Q: An arginine on a target helix sits among three aspartates and a tyrosine from an antibody Fv. The target is a Ner winged helix-turn-helix DNA-binding domain-containing protein.

Target sequence: MTRKEDPRADWHPEIIKAEIHKRGLSFRALSIQAGYSKDSLKSVLRTPCKPYQQIVADALGVAPETIWPSRYQTESYIQKAS

Starting Fv: VH: QVQLVQSGAEVKKPGSSVKVSCKASGGTSTLPQMSWVRQAPGQGLEWMGWIRPLEGKTNYAQKFQGRVIITADESSNTAYMELNSLKSEDTAVYYCAKLYYNFIRYSSGLYEELHIIWGQGTMVTVSS VL: DIVLTQTPLSLPVSLGDQASISCRSSQSLLDDDGETYLHWYLQKPGQSPKLLIYKVSNRASGVPDRFSGSGSGTDFTLKISRVEAEDLGVYFCSQWDGDDPGTFGAGTKLELK

Backbone model:
Amino acid sequence: MTRKEDPRADWHPEIIKAEIHKRGLSFRALSIQAGYSKDSLKSVLRTPCKPYQQIVADALGVAPETIWPSRYQTESYIQKAS
Amino acid sequence: QVQLVQSGAEVKKPGSSVKVSCKASGGTSTLPQMSWVRQAPGQGLEWMGWIRPLEGKTNYAQKFQGRVIITADESSNTAYMELNSLKSEDTAVYYCAKLYYNFIRYSSGLYEELHIIWGQGTMVTVSS
Amino acid sequence: DIVLTQTPLSLPVSLGDQASISCRSSQSLLDDDGETYLHWYLQKPGQSPKLLIYKVSNRASGVPDRFSGSGSGTDFTLKISRVEAEDLGVYFCSQWDGDDPGTFGAGTKLELK
Repeated sequence: MTRKEDPRADWHPEIIKAEIHKRGLSFRALSIQAGYSKDSLKSVLRTPCKPYQQIVADALGVAPETIWPSRYQTESYIQKAS
Repeated sequence: QVQLVQSGAEVKKPGSSVKVSCKASGGTSTLPQMSWVRQAPGQGLEWMGWIRPLEGKTNYAQKFQGRVIITADESSNTAYMELNSLKSEDTAVYYCAKLYYNFIRYSSGLYEELHIIWGQGTMVTVSS
Repeated sequence: DIVLTQTPLSLPVSLGDQASISCRSSQSLLDDDGETYLHWYLQKPGQSPKLLIYKVSNRASGVPDRFSGSGSGTDFTLKISRVEAEDLGVYFCSQWDGDDPGTFGAGTKLELK
């Protein structure tokens, strides 16, 4: 029996930008408020960085795993049976 | 409300150094960035540089490169500006200034409002 | 480096007049995020500068609606529709995006005739 795999795609960078803009926010404002250079948080559009991803996700009101499912999957994850 | 409080006035001789402090208080944010600006008597405003303490990054205006050192102590929310090799032309009021965003919550989401606030100024007089 | 040129350097007025102050930049201030980080300040004697207008046309909190800003690219204007005594002082334009070192115009002194 074949296992169904349905990996969700990461949001496209332009969609992430649009969602920030629709809320009247900017990567620059979020970056500066968090204490980073004006464009630091934009780096998550191309480069994984979980602390930065969390800040952007909080601003959007969604979990970061929803925006970047590929960045939160692990193959070596071990879990005890309940 | 965020406030910036600077150290008191100083009188210095040419060739010496001055270190001005600027403490941020009254807000929920840390000291994410602090800028320094000076104003000679009867003259305009002049950017000197800034610091981002979390990244340990500084950026100095070309005119002050090599003479200015901007530092910060994150635990006390205090930034410092040190100007070396003082000349009479360095007589000025020295301001710290901070750009920050205030995020306002509406039912539709968060919206940003930009703020720029200034310290009260520190007079530094350089005389022989 | 960006140079901001203000005109006039001195602007004598009567109370109730409309006032207009120009700021011209040596290069476009349109940033790569589609915003323009040009700001206006008022500095009264013995006081630190106070933000009036940020990002060309947005009034800062508590600033009366007689103040307005406009412009794009390299040319920017601050207008005061009806000058009041509390509006006297020196007005500066500034460009600062929160990261790079900012710059200031030389200032325009708004004063009574």

What else meets at this site?

A: That arginine is Arg28. Further VL aspartates meet target Lys38, while VH covers the target from Gly24 to Ser37. Antibody residues carry VH or VL, numbered sequentially along each chain. All structures and binding effects here are computed, with no experimental test.

Q: VH Tyr100, in CDR-H3, has no steady target contact. True or false: Y100G changes predicted binding very little.

A: True. Glycine only grazes target Gln33, and the ring seems dispensable. The starting Fv remains the working design.

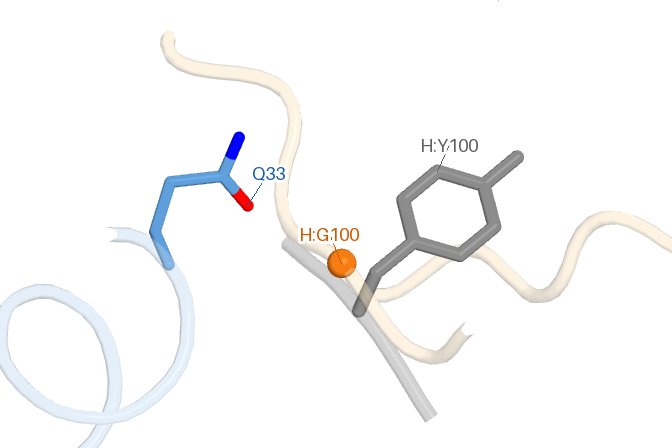
VH Y100G near target Gln33, with the old side chain gray, the new orange and the target blue. Throughout, dashed lines are the polar contacts of just the one model drawn; the text goes by what most predictions agree on, which may be fewer bonds.

Q: VH Leu54, in CDR-H2, rests against target Gly35 and Tyr36. Is L54K a better binder?

A: Yes, it is predicted to be, and it becomes the working design. Lysine keeps both contacts and hydrogen-bonds to the backbone of target Ala34, which may help at this helix end.

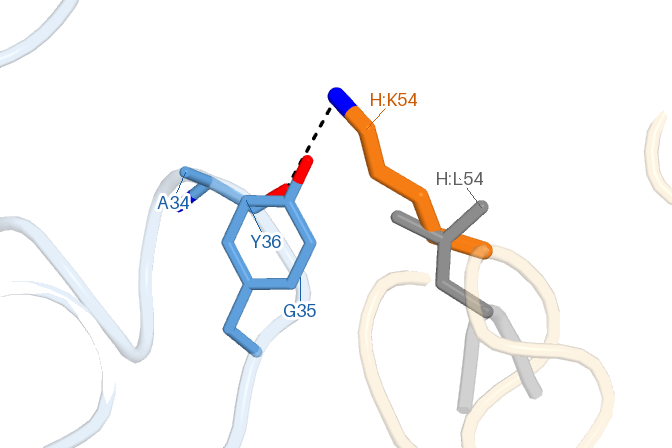
VH L54K beside target Ala34, Gly35 and Tyr36.

Q: With VH Lys54 touching those three residues, how does K54V compare?

A: It closely matches the working design in predicted affinity, so lysine stays. Valine lies against target Gly35 and Tyr36 without the hydrogen bond, so that bond alone is unlikely to explain lysine's advantage over leucine.

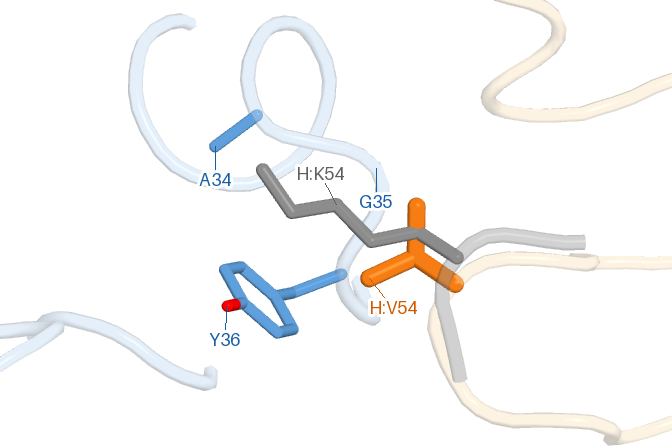
VH K54V beside target Ala34, Gly35 and Tyr36.

Q: A mutant combines VH T28S in CDR-H1, VH S108G in CDR-H3 and VL P101E in CDR-L3, all at positions without steady target contact. True or false: it costs some binding.

A: False; it gains predicted binding, and all three swaps carry forward. None touches the target steadily. Elsewhere, VH Glu112 settles against target Ser26 and VL Asp33 against Arg28, while VH Leu99 leaves target Ile32 and VL Asp32 nears the like-charged target Asp39. The benefit may be indirect, and no single swap can be credited.

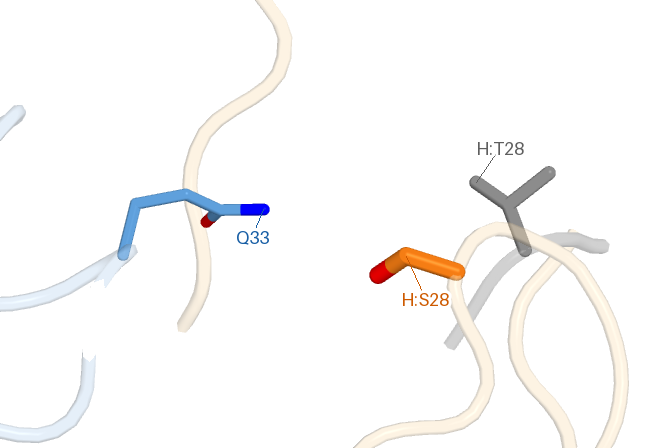
VH T28S, one of three swaps, with target Gln33.

Q: VH Glu55, in CDR-H2, leans on target Tyr36. Does E55L reduce affinity?

A: Yes, predicted affinity falls, so glutamate stays. Leucine still meets Tyr36, but VH Glu112 loses its packing against target Ser26. A polar side chain may suit this spot, since glutamate hydrogen-bonds to the target's Ser37 backbone in the starting model.

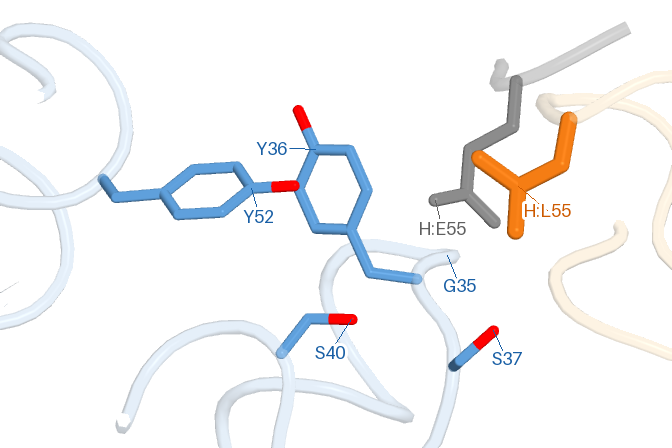
VH E55L with target Gly35, Tyr36, Ser37, Ser40 and Tyr52.

Q: VH Met34, in CDR-H1, makes no lasting target contact. Does M34I do anything to binding?

A: Not really; it is predicted to be neutral and is not kept. Isoleucine also stays off the target, which probably explains this, although VL Asp33 loses its packing against Arg28.

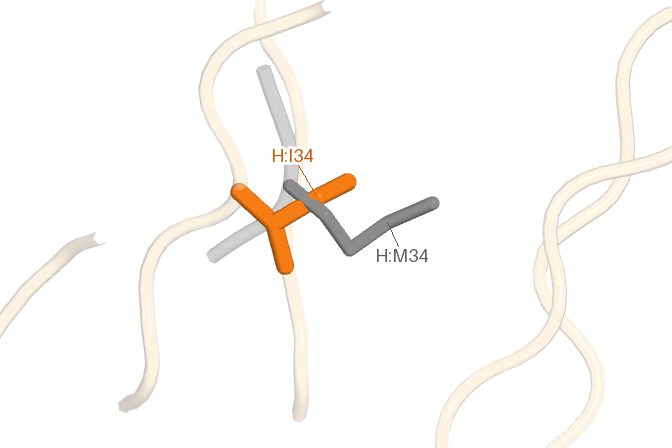
VH M34I, with no target residue close enough to draw.

Q: VH Lys54 touches target Ala34 through Tyr36. In CDR-L1, VL Asp31 forms a salt bridge with target Arg28, and VL Tyr37 lies against it. True or false: VH K54M with VL D31W and Y37W changes binding very little.

A: False; predicted binding deteriorates sharply, and the mutant is dropped. VH Met54 only skims its neighbors and VL Trp31 hardly reaches Arg28, though VL Trp37 still lies against it. New polar contacts elsewhere do not compensate. Trading a salt bridge for bulk is a plausible cause, but the swaps cannot be separated.

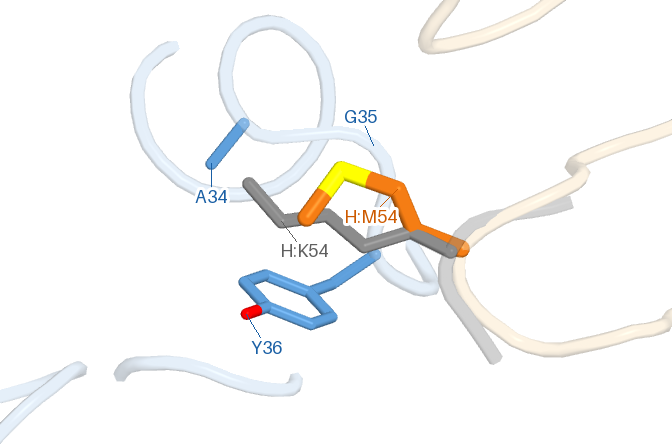
VH K54M, one of three swaps, with target Ala34, Gly35 and Tyr36.

Q: VH Glu112, in CDR-H3, touches target Leu25, Ser26 and Ala29, hydrogen-bonding to the serine's backbone and side chain. Is E112H a better binder?

A: No, it is predicted to be poorer, so glutamate stays. Histidine keeps the Ala29 contact and bonds to the target's Gly24 backbone, but loses Ser26. A carboxylate probably suits that serine because it can accept both hydrogen bonds.

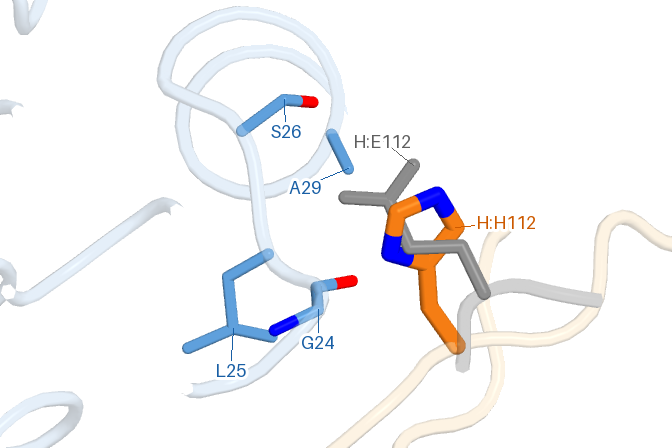
VH E112H with target Gly24, Leu25, Ser26 and Ala29.

Q: VH Leu99 and Tyr100 brush target Ile32 and Gln33, respectively, while VH Glu112 holds Ser26. How does a mutant with L99V, Y100N and E112I compare?

A: It falls far short in predicted affinity and is dropped. The model cannot place it reliably on the target, so its contacts are unknown. Losing the carboxylate may contribute, but so may the other swaps.

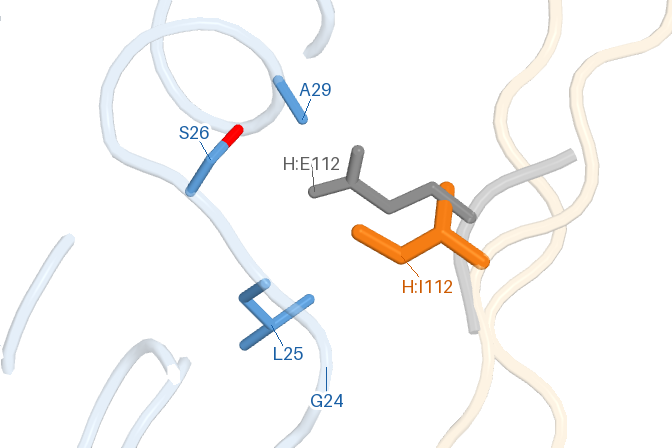
VH E112I, one of three swaps, with target Gly24, Leu25, Ser26 and Ala29.

Q: Back to VH Lys54, against target Ala34 through Tyr36. True or false: K54G costs some binding.

A: True, predicted binding drops, and lysine stays. Glycine makes no steady contact, and packing also thins at VH Glu112 and VL Asp33. Taken with valine's result, this suggests the position needs a side chain to touch the target.

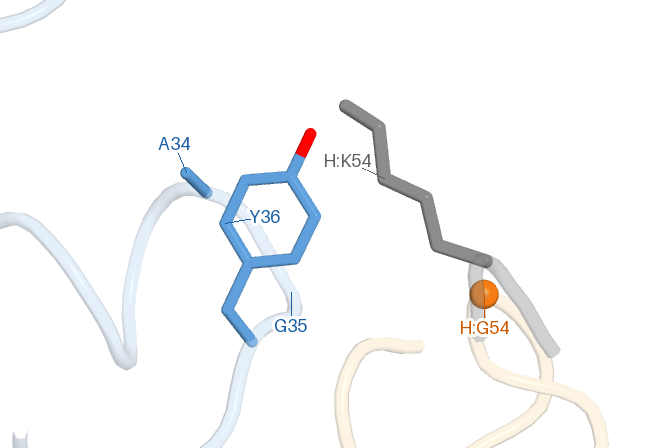
VH K54G beside target Ala34, Gly35 and Tyr36.

Q: VL Asp97, in CDR-L3, forms a salt bridge with target Lys38. Does D97Q reduce affinity?

A: No, predicted affinity holds, and the working design is unchanged. Glutamine rests against Lys38 and hydrogen-bonds to target Arg28. VL Asp99 picks up a salt bridge to Lys38, probably compensating.

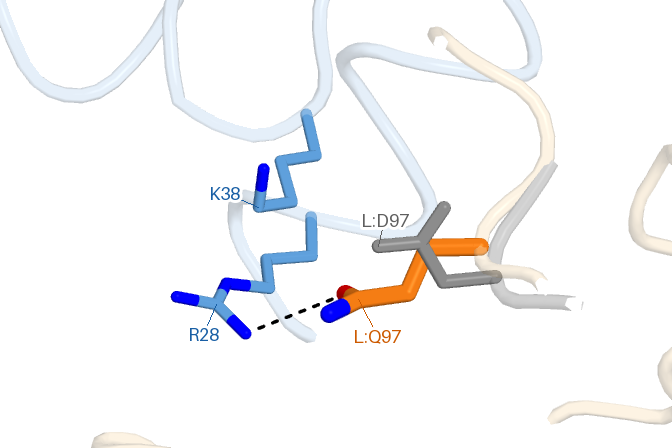
VL D97Q with target Arg28 and Lys38.

Q: Neighboring VL Gly98 just grazes target Ile32. Does G98F affect binding at all?

A: Yes, it weakens predicted binding, so glycine stays. Phenylalanine packs against Ile32 and VL Asp100 gains a salt bridge to target Lys38, so the contacts do not explain the loss. The loop may need glycine's flexibility.

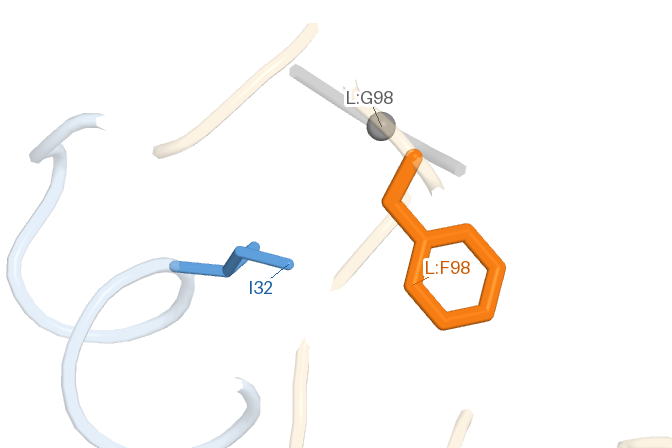
VL G98F beside target Ile32.

Q: VH Pro32, in CDR-H1, lightly touches target Ile32, Gln33 and Gly35. True or false: P32G changes binding very little.

A: False; predicted binding improves, and the swap joins the working design. Glycine only brushes Gly35, and VL Asp33 loses its packing against Arg28. The contacts offer no explanation, though removing proline may let the loop relax.

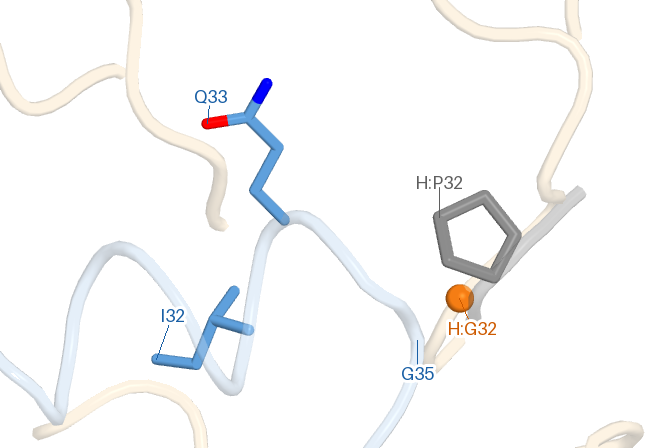
VH P32G with target Ile32, Gln33 and Gly35.

Q: VH Leu110, in CDR-H3, skims target Arg23, Gly24 and Leu25. Is L110P a better binder?

A: No, they are predicted to be on par, and leucine stays. Proline sits against Arg23 and Gly24, but that packing apparently adds little.

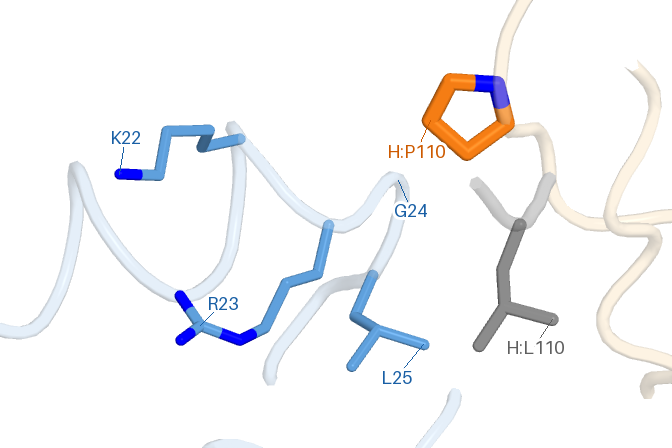
VH L110P with target Lys22, Arg23, Gly24 and Leu25.

Q: VL Asp97 now lies against target Lys38 as well as pairing with its charge. How does D97E compare?

A: Its predicted affinity is a close match, so aspartate stays. Glutamate keeps the packing, while the salt bridge again passes to VL Asp99. The loop's acids seem able to cover for each other.

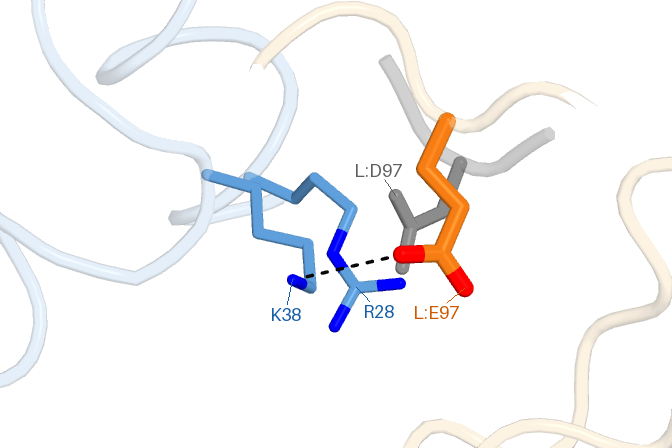
VL D97E with target Arg28 and Lys38.

Q: VH Leu110 still only brushes target Arg23 through Leu25. True or false: L110Y costs some binding.

A: False; it gains predicted binding and is kept. Tyrosine packs against Leu25, its backbone hydrogen-bonds to that of Arg23, and VL Asp33 regains its packing against Arg28. The ring may steady the loop for that backbone pairing.

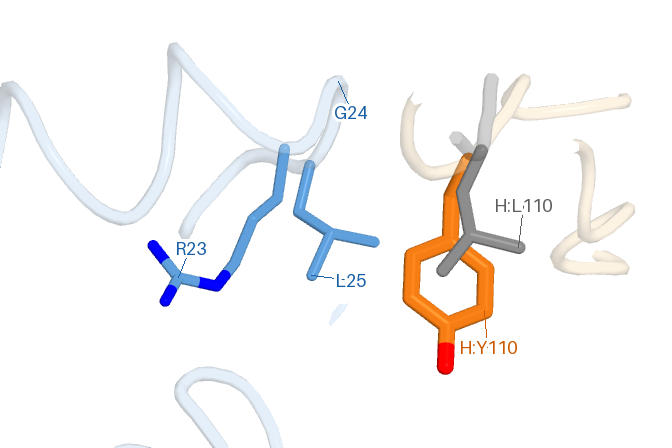
VH L110Y with target Arg23, Gly24 and Leu25.

Q: Which design comes out best overall?

A: The one carrying VH T28S, P32G, L54K, S108G and L110Y with VL P101E. It is predicted to bind far better than the start, with a confidently modeled interface.

Its sequence: VH: QVQLVQSGAEVKKPGSSVKVSCKASGGSSTLGQMSWVRQAPGQGLEWMGWIRPKEGKTNYAQKFQGRVIITADESSNTAYMELNSLKSEDTAVYYCAKLYYNFIRYSGGYYEELHIIWGQGTMVTVSS VL: DIVLTQTPLSLPVSLGDQASISCRSSQSLLDDDGETYLHWYLQKPGQSPKLLIYKVSNRASGVPDRFSGSGSGTDFTLKISRVEAEDLGVYFCSQWDGDDEGTFGAGTKLELK

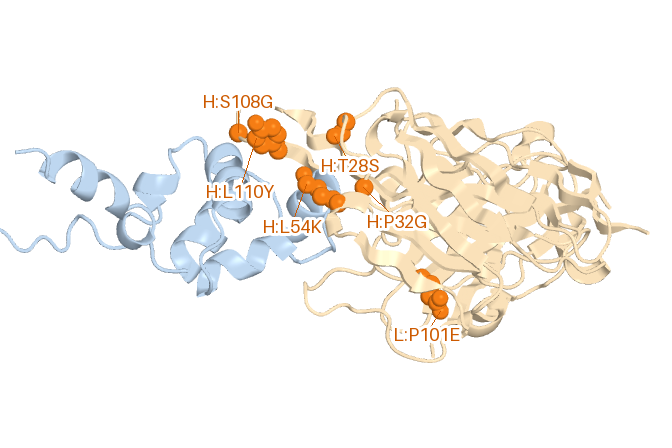
The final complex, with the target pale blue, the binder pale orange and side chains that differ from the start as orange spheres.

Q: What does this target want from a binder?

A: The predictions favor acids facing its basic residues: VL Asp31, Asp32 and Asp33, with VL Tyr37, around target Arg28, and an acid at VL 97 or 99 for target Lys38. They also favor glutamate at VH 112 for target Ser26 and at VH 55 near target Tyr36 and Ser37, alongside VH Arg52 and lysine or valine at VH 54.

Aromatic VH Tyr101, Phe103 and Tyr110 cover the target's Leu25, Ala29 and Ile32 patch, though only position 110 is probed by swaps. Glycine is favored at VH 32 and VL 98.

The predictions argue against leucine at VH 55, histidine at VH 112, glycine at VH 54 and phenylalanine at VL 98. Paired tryptophans around target Arg28 also look unfavorable, although that evidence comes from a combined mutant.